# Shaping a nanobody interface on an actinomycete monooxygenase

The site on this monooxygenase from Actinomycetes poses a mixed chemical problem. Its helices place small nonpolar side chains beside charged ones, while aromatic residues and a strand rich in hydroxyl groups lie nearby. A nanobody must cover the nonpolar surface while leaving the polar groups with partners or access to water. All structures and binding effects described here, however reasonable they look, are computed rather than measured.

Target sequence: MSADQPGPASGGPATFVNSFTLRTSPEEFEDVFAHTARFMERQPGFLGYTLVRHLEKPHSYVNIARWSDVAAFRAAVGQTDFRPHAEALRAISTSSSNLYLERHSAIGEAR

Starting nanobody: EVQLVESGGGLVKPGGSLRLSCAASGFTFSDYLMAWFRQAPGKEREFVSAILSDGYTLYADSVKGRFTISRDNAKNSLYLQMNSLRAEDTAVYYCAADLNGGYYSDDSEFDVWGQGTLVTVSS

A model of the two together, with the target as the first chain:
């Protein structure tokens, strides 16, 4: 099968959003998350992430990560080397995740 | 049949030590994340400690430096060494396994639980 054969469109960049409720302190969670982030930063197609904490609920976090496409995200999380990271996050938090196709984005103009 | 059976609970004075054990059967023990939780009367079950399939350990802040989790994959056993025990450590302690978990899954609860072992810290 030729690489130029059309298949279902995968769309452009994808955004992964994962909401966490912590079982441990914010400090411990952020340390564990940083280890996972360093793994993801090396993966093909990783574009960047922002981890945010709720203004009023210190045990409520959201990770917003951008990937070049859905396939790149799925390849990264499907690696055996990702499993310890998934285990660590599940031990210290509950979470809910969704994967989105990017439609519009903009960077604000700085003066 | 997948089973987790805790043992080693009992009555201990403040400052004392106790070692909990959890015997696992019915699954490939070495492949999975294992954890200890506890539940005091009238409170929600809370995380105590976990040990990952690769041996890395995690602890709740309230027990760091006092409790040590370990596993013996040859014996299909999980342990919790509890030192410098305090009255607030009084609880039923549960062994748990995460056989169906994954980072991308919305199933965030551990899926296999023991029946628990009671630890009472009292003078």
């Amino acid at each position: 099968m030729s690489a130029d054969q059309p298949g279902p469109a995968s769309g452009g960049p994808a955004t992964f959003v994962n909401s966490f409720t912590l079982r441990t302190s914010p400090e411990e969670f952020e340390d564990v998350f940083a280890h996972t982030a360093r793994f993801m930063e090396r993966q093909p197609g990783f574009l960047g992430y922002t981890l945010v904490r709720h203004l009023e609920k210190p045990h409520s976090y959201v990770n917003i990560a951008r990937w070049s496409d859905v396939a790149a995200f799925r390849a990264a999380v499907g690696q055996t080397d990702f499993r310890p990271h998934a285990e660590a996050l599940r031990a210290i938090s509950t979470s809910s995740s969704n994967l989105y196709l990017e439609r519009h984005s903009a960077i604000g103009e700085a003066r | 049949e997948v089973q987790l059976v805790e043992s080693g609970g009992g009555l201990v004075k403040p400052g004392g030590s106790l070692r909990l054990s959890c015997a696992a059967s019915g699954f490939t023990f070495s492949d999975y994340l294992m954890a200890w939780f506890r539940q005091a009367p009238g409170k929600e079950r809370e995380f105590v400690s976990a040990i990952l399939s690769d041996g890395y350990t995690l602890y709740a802040d309230s027990v760091k430096g006092r409790f040590t989790i370990s596993r013996d994959n040859a014996k299909n056993s999980l342990y919790l060494q509890m030192n410098s025990l305090r009255a607030e450590d009084t609880a039923v302690y549960y062994c748990a396994a995460d056989l169906n978990g994954g980072y991308y899954s919305d199933d965030s609860e551990f899926d296999v639980w023991g029946q628990g072992t009671l630890v009472t810290v009292s003078s």

Numbering is sequential along each chain and follows no antibody scheme. In the starting model, the binder's CDR1 and CDR2 loops meet the target helix at E87, A88, A91 and I92, and its framework touches target R23, T24, S25 and E28. CDR3 reaches target R90, the strand from T94 to S97, and the aromatic residues F16, F73 and F82. Each step edits the running best and is compared with it.

## CDR3 and CDR2 along the target helix

In step 1, D107T is expected to hurt binding, and the starting design remains the running best. Binder D107 makes a backbone hydrogen bond with target R90, whereas the threonine variant cannot be placed reliably on the target. Losing a negative charge near arginine may matter, but there are no dependable new contacts to confirm this.

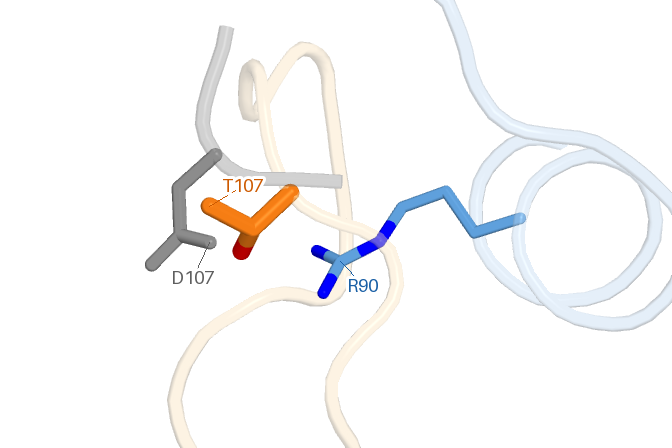
Binder edit D107T beside target R90, with the old side chain in gray, the new one in orange and target residues in blue. These views use one predicted model apiece and draw its polar contacts as dashes; some don't hold up in repeat predictions, and the text doesn't count them.

Step 2 makes L52T, which is expected to help and is carried forward. Threonine lies against target E87 and A88, as leucine does. New contacts appear nearby, between binder D54 and target P84 and between binder Y56 and target A88. The shorter side chain may allow the rest of CDR2 to settle closer to the helix.

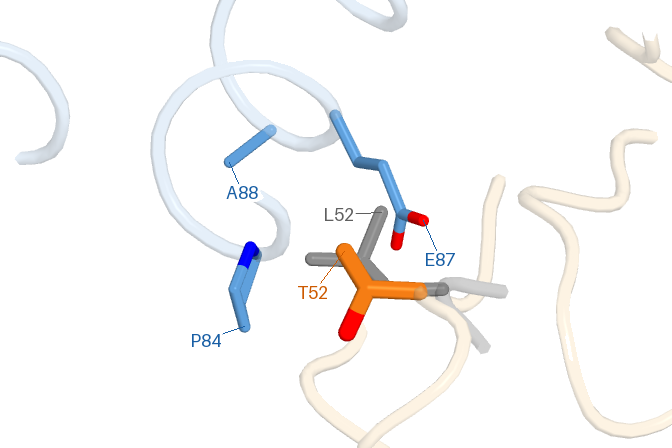
Binder edit L52T with target P84, E87 and A88.

Y103K/F110Y, in step 3, is expected to hurt greatly and is dropped. In the running best, binder Y103 rests on target F16, V77, F82 and A86, and binder F110 on target A91. The variant has no trustworthy docked arrangement. A charged lysine plausibly suits that nonpolar patch poorly, although the added hydroxyl at binder position 110 could also contribute.

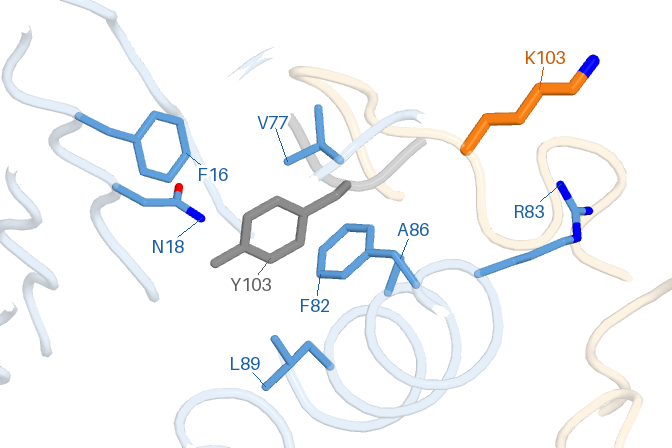
Binder edit Y103K, with the variant laid onto the earlier design's pose, near target F16, V77, F82 and A86.

With Y56R/N100K, step 4 is expected to help, and both edits join the running best. Binder R56 keeps the tyrosine's contact with target A88 and also reaches target H35. Binder K100 brushes target R90, where asparagine has no stable partner. Binder L33 and F110 also gain contacts with target R90 and R23, respectively. The reach of the long side chains may be useful, but neither edit can be credited alone.

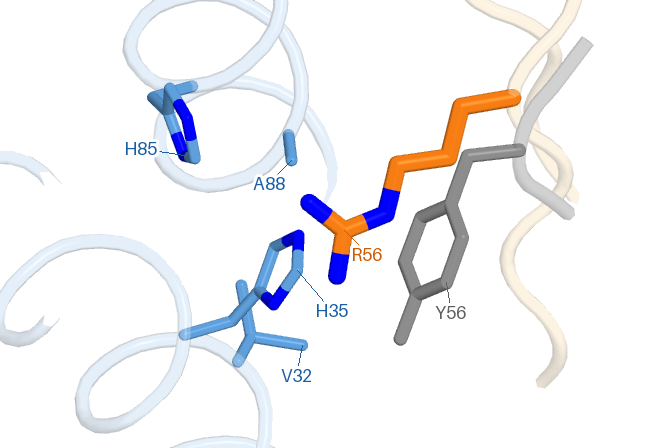
Binder edit Y56R with target V32, H35, H85 and A88.

## CDR2 and its neighbors around target E87 and A88

Step 5, S53T/S108A, is expected to leave binding about the same and is not kept. Binder T53 retains a hydroxyl, preserves the hydrogen bonds to target E87 and adds packing against it. Binder A108 only grazes target R23 and R90, giving up the serine's backbone hydrogen bond with R23 and its contact with target T94. The edits may offset each other, or each may matter little.

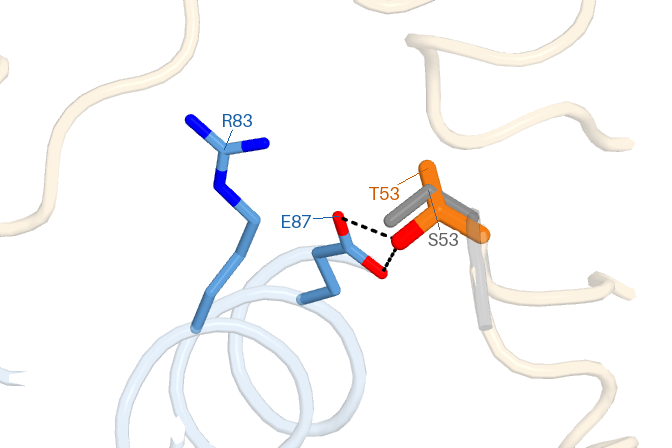
Binder edit S53T with target R83 and E87.

In step 6, D54S is expected to hurt severely, so aspartate stays. Binder D54 sits against target P84, close to the like charge of target E87. Serine removes that apparent repulsion but makes only faint contact with either residue, and binder R56 loses target H35. The aspartate's role in seating the loop may outweigh its electrostatic cost.

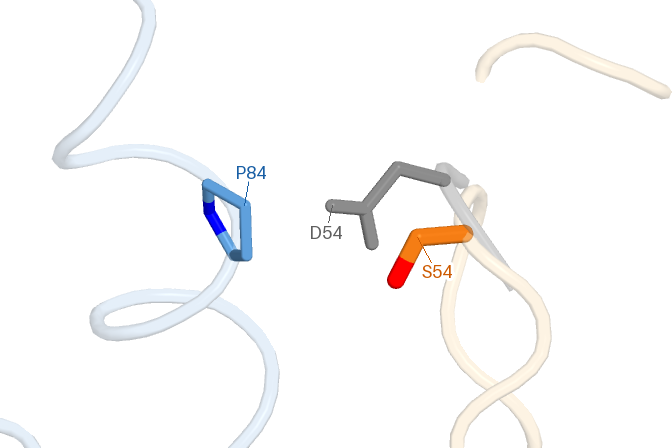
Binder edit D54S beside target P84.

Step 7 combines L33R/R56Y, a pair that is expected to hurt greatly and is discarded. Before the edits, binder L33 lies against target E87, R90 and A91, and binder R56 against target H35 and A88. Afterward, the binder's placement is uncertain. Arginine at position 33 would bring bulk and positive charge near target R90, though its effect cannot be separated from the return to tyrosine at 56.

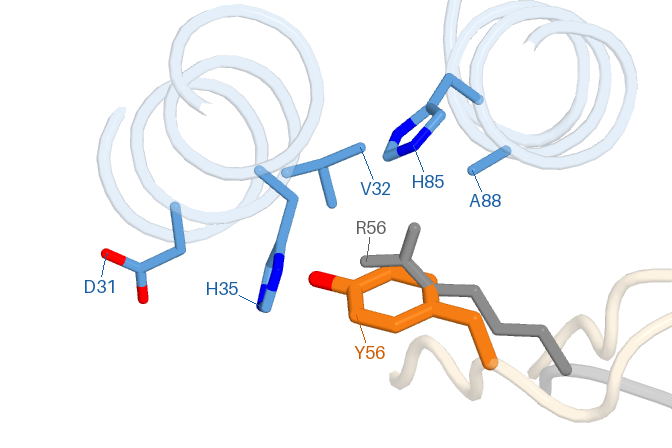
Binder edit R56Y with target V32, H35, H85 and A88.

L58V/D107A, in step 8, is expected to hurt substantially and is not retained. Binder L58 spans target A88 and I92, while the shorter valine reaches only I92. Binder A107 touches target R90 and forms a backbone-to-backbone hydrogen bond with target S95, both only lightly contacted by the aspartate. However, binder F37, F47 and D54 lose target R23, I92 and P84, respectively. This suggests that the pair shifts the binder, trading a local gain for wider losses.

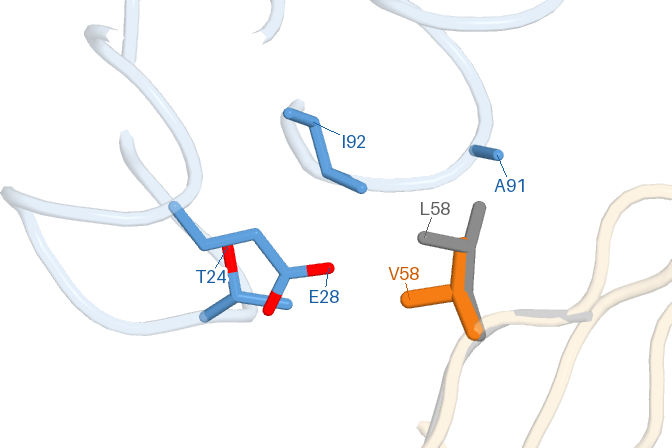
Binder edit L58V, with the old binder laid onto the new pose, near target T24, E28, A91 and I92.

Step 9 makes R56V alone, which is expected to hurt, and arginine stays. Valine holds neither of the arginine's contacts, with target H35 and A88, probably because it is too short. A new contact between binder Y104 and target F16 does not make up the difference.

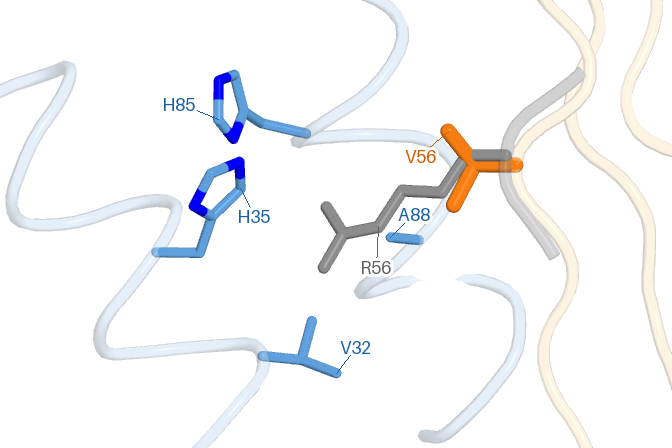
Binder edit R56V with target V32, H35, H85 and A88.

## CDR1, CDR3 and the aromatic patch

In step 10, L33Y is expected to hurt and is set aside. Tyrosine meets the same target residues as leucine: E87, R90 and A91. Farther away, binder Y103 loses target F16 and picks up target R83. The larger ring may therefore be accommodated only by moving CDR3.

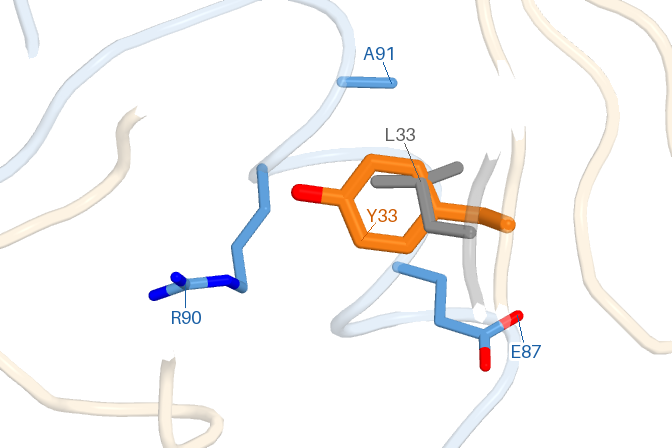
Binder edit L33Y with target E87, R90 and A91.

Little change is expected from Y103V in step 11, and the running best keeps its tyrosine. Valine gives up the ring's contacts with target F16, F82 and A86 and finds no lasting replacement. Its binder neighbor Y104, however, gains contacts with target F16 and F82. One aromatic side chain appears to stand in for another.

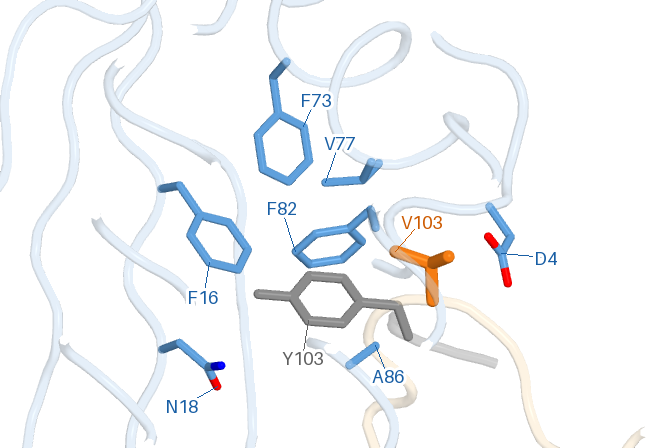
Binder edit Y103V with target F16, F73, V77, F82 and A86.

Step 12 introduces Y32G/S108G, which is expected to help and becomes the running best. Binder position 32 has no persistent target contact before or after. Binder G108 loses the serine's contact with target T94 but keeps the backbone hydrogen bond with target R23. Elsewhere, binder K100 settles against target R90, binder G101 forms a backbone hydrogen bond with that arginine, and binder Y103 hydrogen-bonds to target S97. Glycine's small size and flexible backbone may let CDR3 fit more closely, though either edit could be responsible.

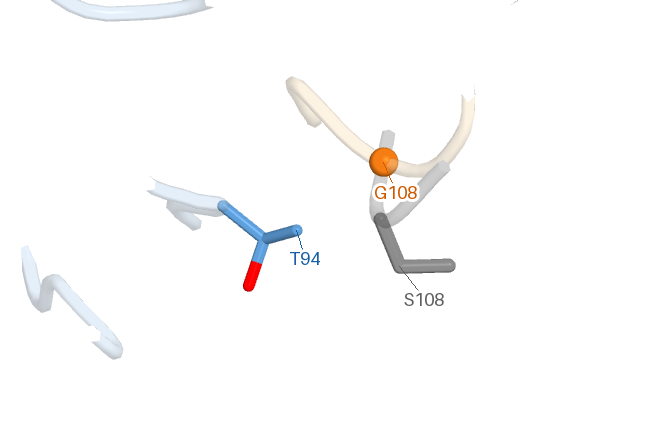
Binder edit S108G beside target T94.

L33G, in step 13, is expected to be roughly neutral and is not adopted. The leucine's contacts with target E87, R90 and A91 shrink to a glancing one with E87. Binder T52 gains target P84, and binder K100 nears the like charge of target R90. Binder Y103 loses target F73, while binder S105 and D106 lose hydrogen bonds to target S97 and S96, respectively. The contacts do not explain why these losses cost so little.

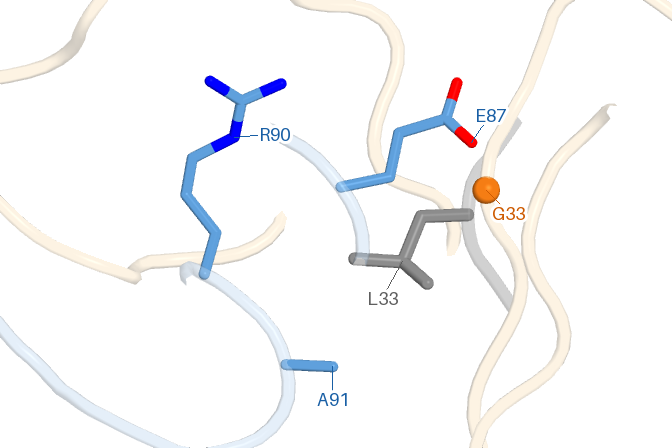
Binder edit L33G with target E87, R90 and A91.

## The loops surrounding target R90

Step 14, D98E/Y103V, is expected to hurt greatly and is dropped. Binder E98 keeps the salt bridge to target R90 and adds packing, but binder K100 and G101 lose their hold on that arginine. Binder V103 retains target V77 and F82 while losing F16, F73 and the hydrogen bond to S97. The backbone pairing of binder S105 with target S97 also disappears. The longer acid may disturb the loop, or the tyrosine may matter more than in step 11.

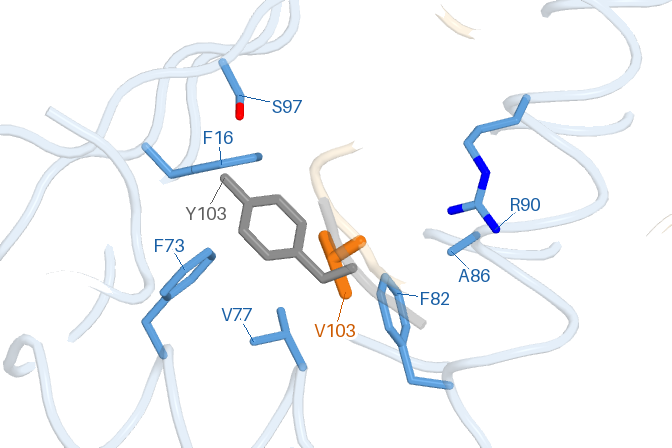
Binder edit Y103V with target F16, F73, V77, F82, R90 and S97.

Step 15 applies L33Y to the current running best, where it is expected to hurt severely, so leucine stays. Binder L33 rests on target E87, R90 and A91, but the tyrosine variant yields no reliable complex. The penalty exceeds that in step 10, perhaps because the loop arrangement that follows Y32G/S108G leaves less room for a ring.

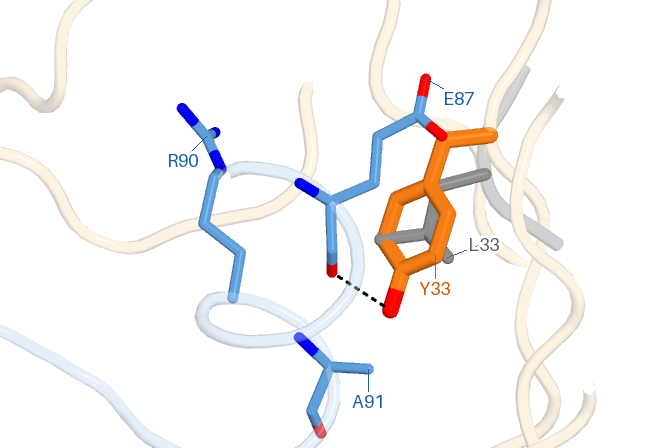
Binder edit L33Y beside target E87, R90 and A91.

In step 16, L33Y/Y103V is expected to hurt greatly and is discarded. The running best has binder L33 on the target helix and binder Y103 on the aromatic patch and target S97, whereas the variant cannot be positioned with confidence. Since L33Y alone is already very damaging, this says little about valine, except that it offers no rescue.

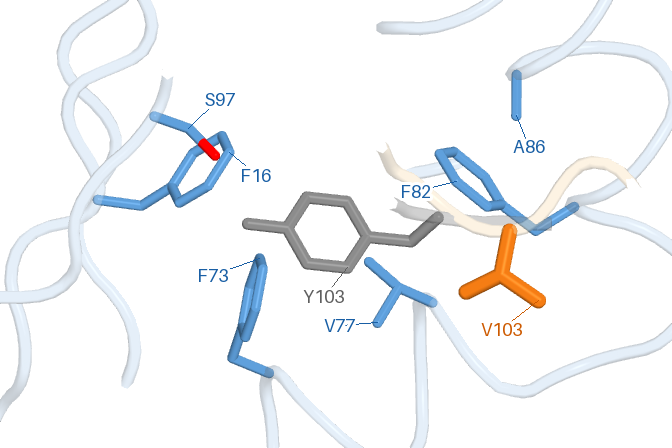
Binder edit Y103V, with the variant laid onto the earlier design's pose, near target F16, F73, V77, F82 and S97.

L33H/T52N, in step 17, is expected to hurt substantially and is not kept. Binder L33 and T52 together cover target E87, A88, R90 and A91, and no dependable binding mode emerges once they are replaced. Histidine may share tyrosine's difficulty in fitting a ring at position 33, but the asparagine could also be at fault.

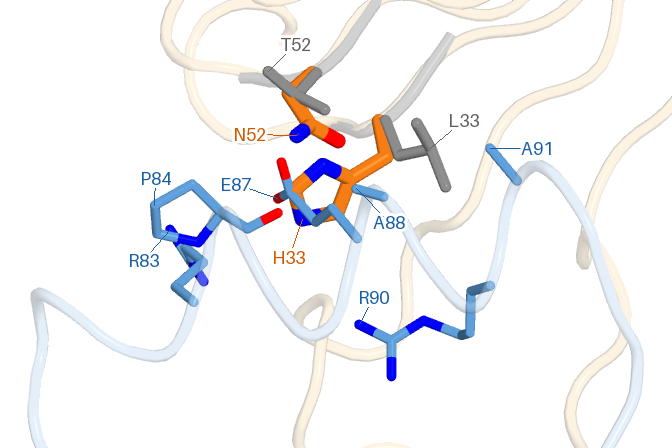
Binder edits L33H/T52N, with the variant laid onto the earlier design's pose, near target P84, E87, A88, R90 and A91.

Step 18 makes R56H/D98F, which is expected to hurt greatly and leaves the running best unchanged. Binder H56 loses the arginine's contact with target A88. Binder F98 touches target R90 but cannot form the aspartate's salt bridge, and binder K100, G101 and G102 all lose their interactions with R90. Binder Y104 gains target F73. Disruption around R90 is a likely cause, although the two edits are not separated.

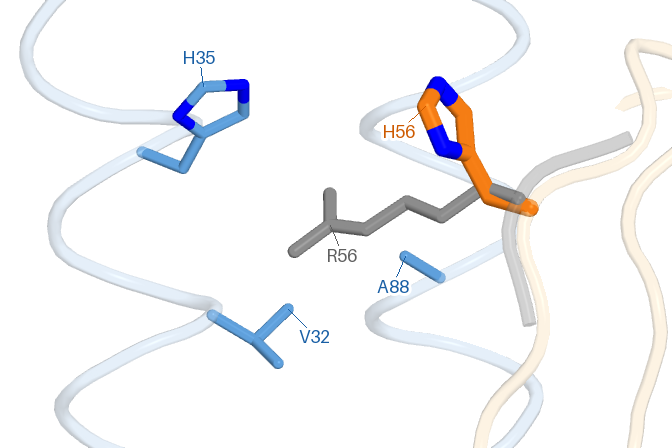
Binder edit R56H with target V32, H35 and A88.

## The interface as a whole

The overall best is the design from step 12, carrying Y32G/L52T/Y56R/N100K/S108G. It is predicted to bind far better than the starting nanobody, and its interface is modelled with confidence.

Final nanobody: EVQLVESGGGLVKPGGSLRLSCAASGFTFSDGLMAWFRQAPGKEREFVSAITSDGRTLYADSVKGRFTISRDNAKNSLYLQMNSLRAEDTAVYYCAADLKGGYYSDDGEFDVWGQGTLVTVSS

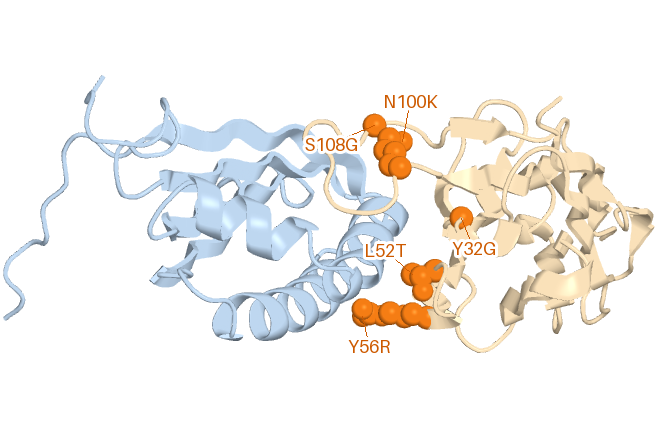
The whole final complex, with the target in pale blue, the binder in pale orange and the side chains that differ from the start as orange spheres.

The predictions favor a binder that surrounds target R90. Binder D98 and D107 supply salt bridges, K100 adds packing, and G101 and G102 make backbone hydrogen bonds. Binder S105 through D107 also hydrogen-bond to the target strand from S95 to S97. The patch around target F16 and F82 appears to prefer an aromatic partner, provided by binder Y103 or, in one variant, Y104. Glycines at binder positions 32 and 108 are favored as a pair.

Along the target helix, the favored binder residues are a compact threonine at 52, a hydroxyl at 53 for target E87, aspartate at 54 against target P84, and a long arginine at 56. Binder L58 covers target A88 and I92, while F37, F47 and F110 lie against target R23 and K64 pairs with target E28, though none of these is tested alone.

The predictions argue against a ring or other added bulk at binder position 33, where leucine and even glycine are tolerated. They also disfavor serine at 54, valine at 56 and threonine at 107. Paired edits add weaker warnings against placing a charge at 103, shortening L58 or replacing D98. Overall, they favor side chains that keep neighboring residues seated on the target, even where another choice would add a local contact or remove a like charge.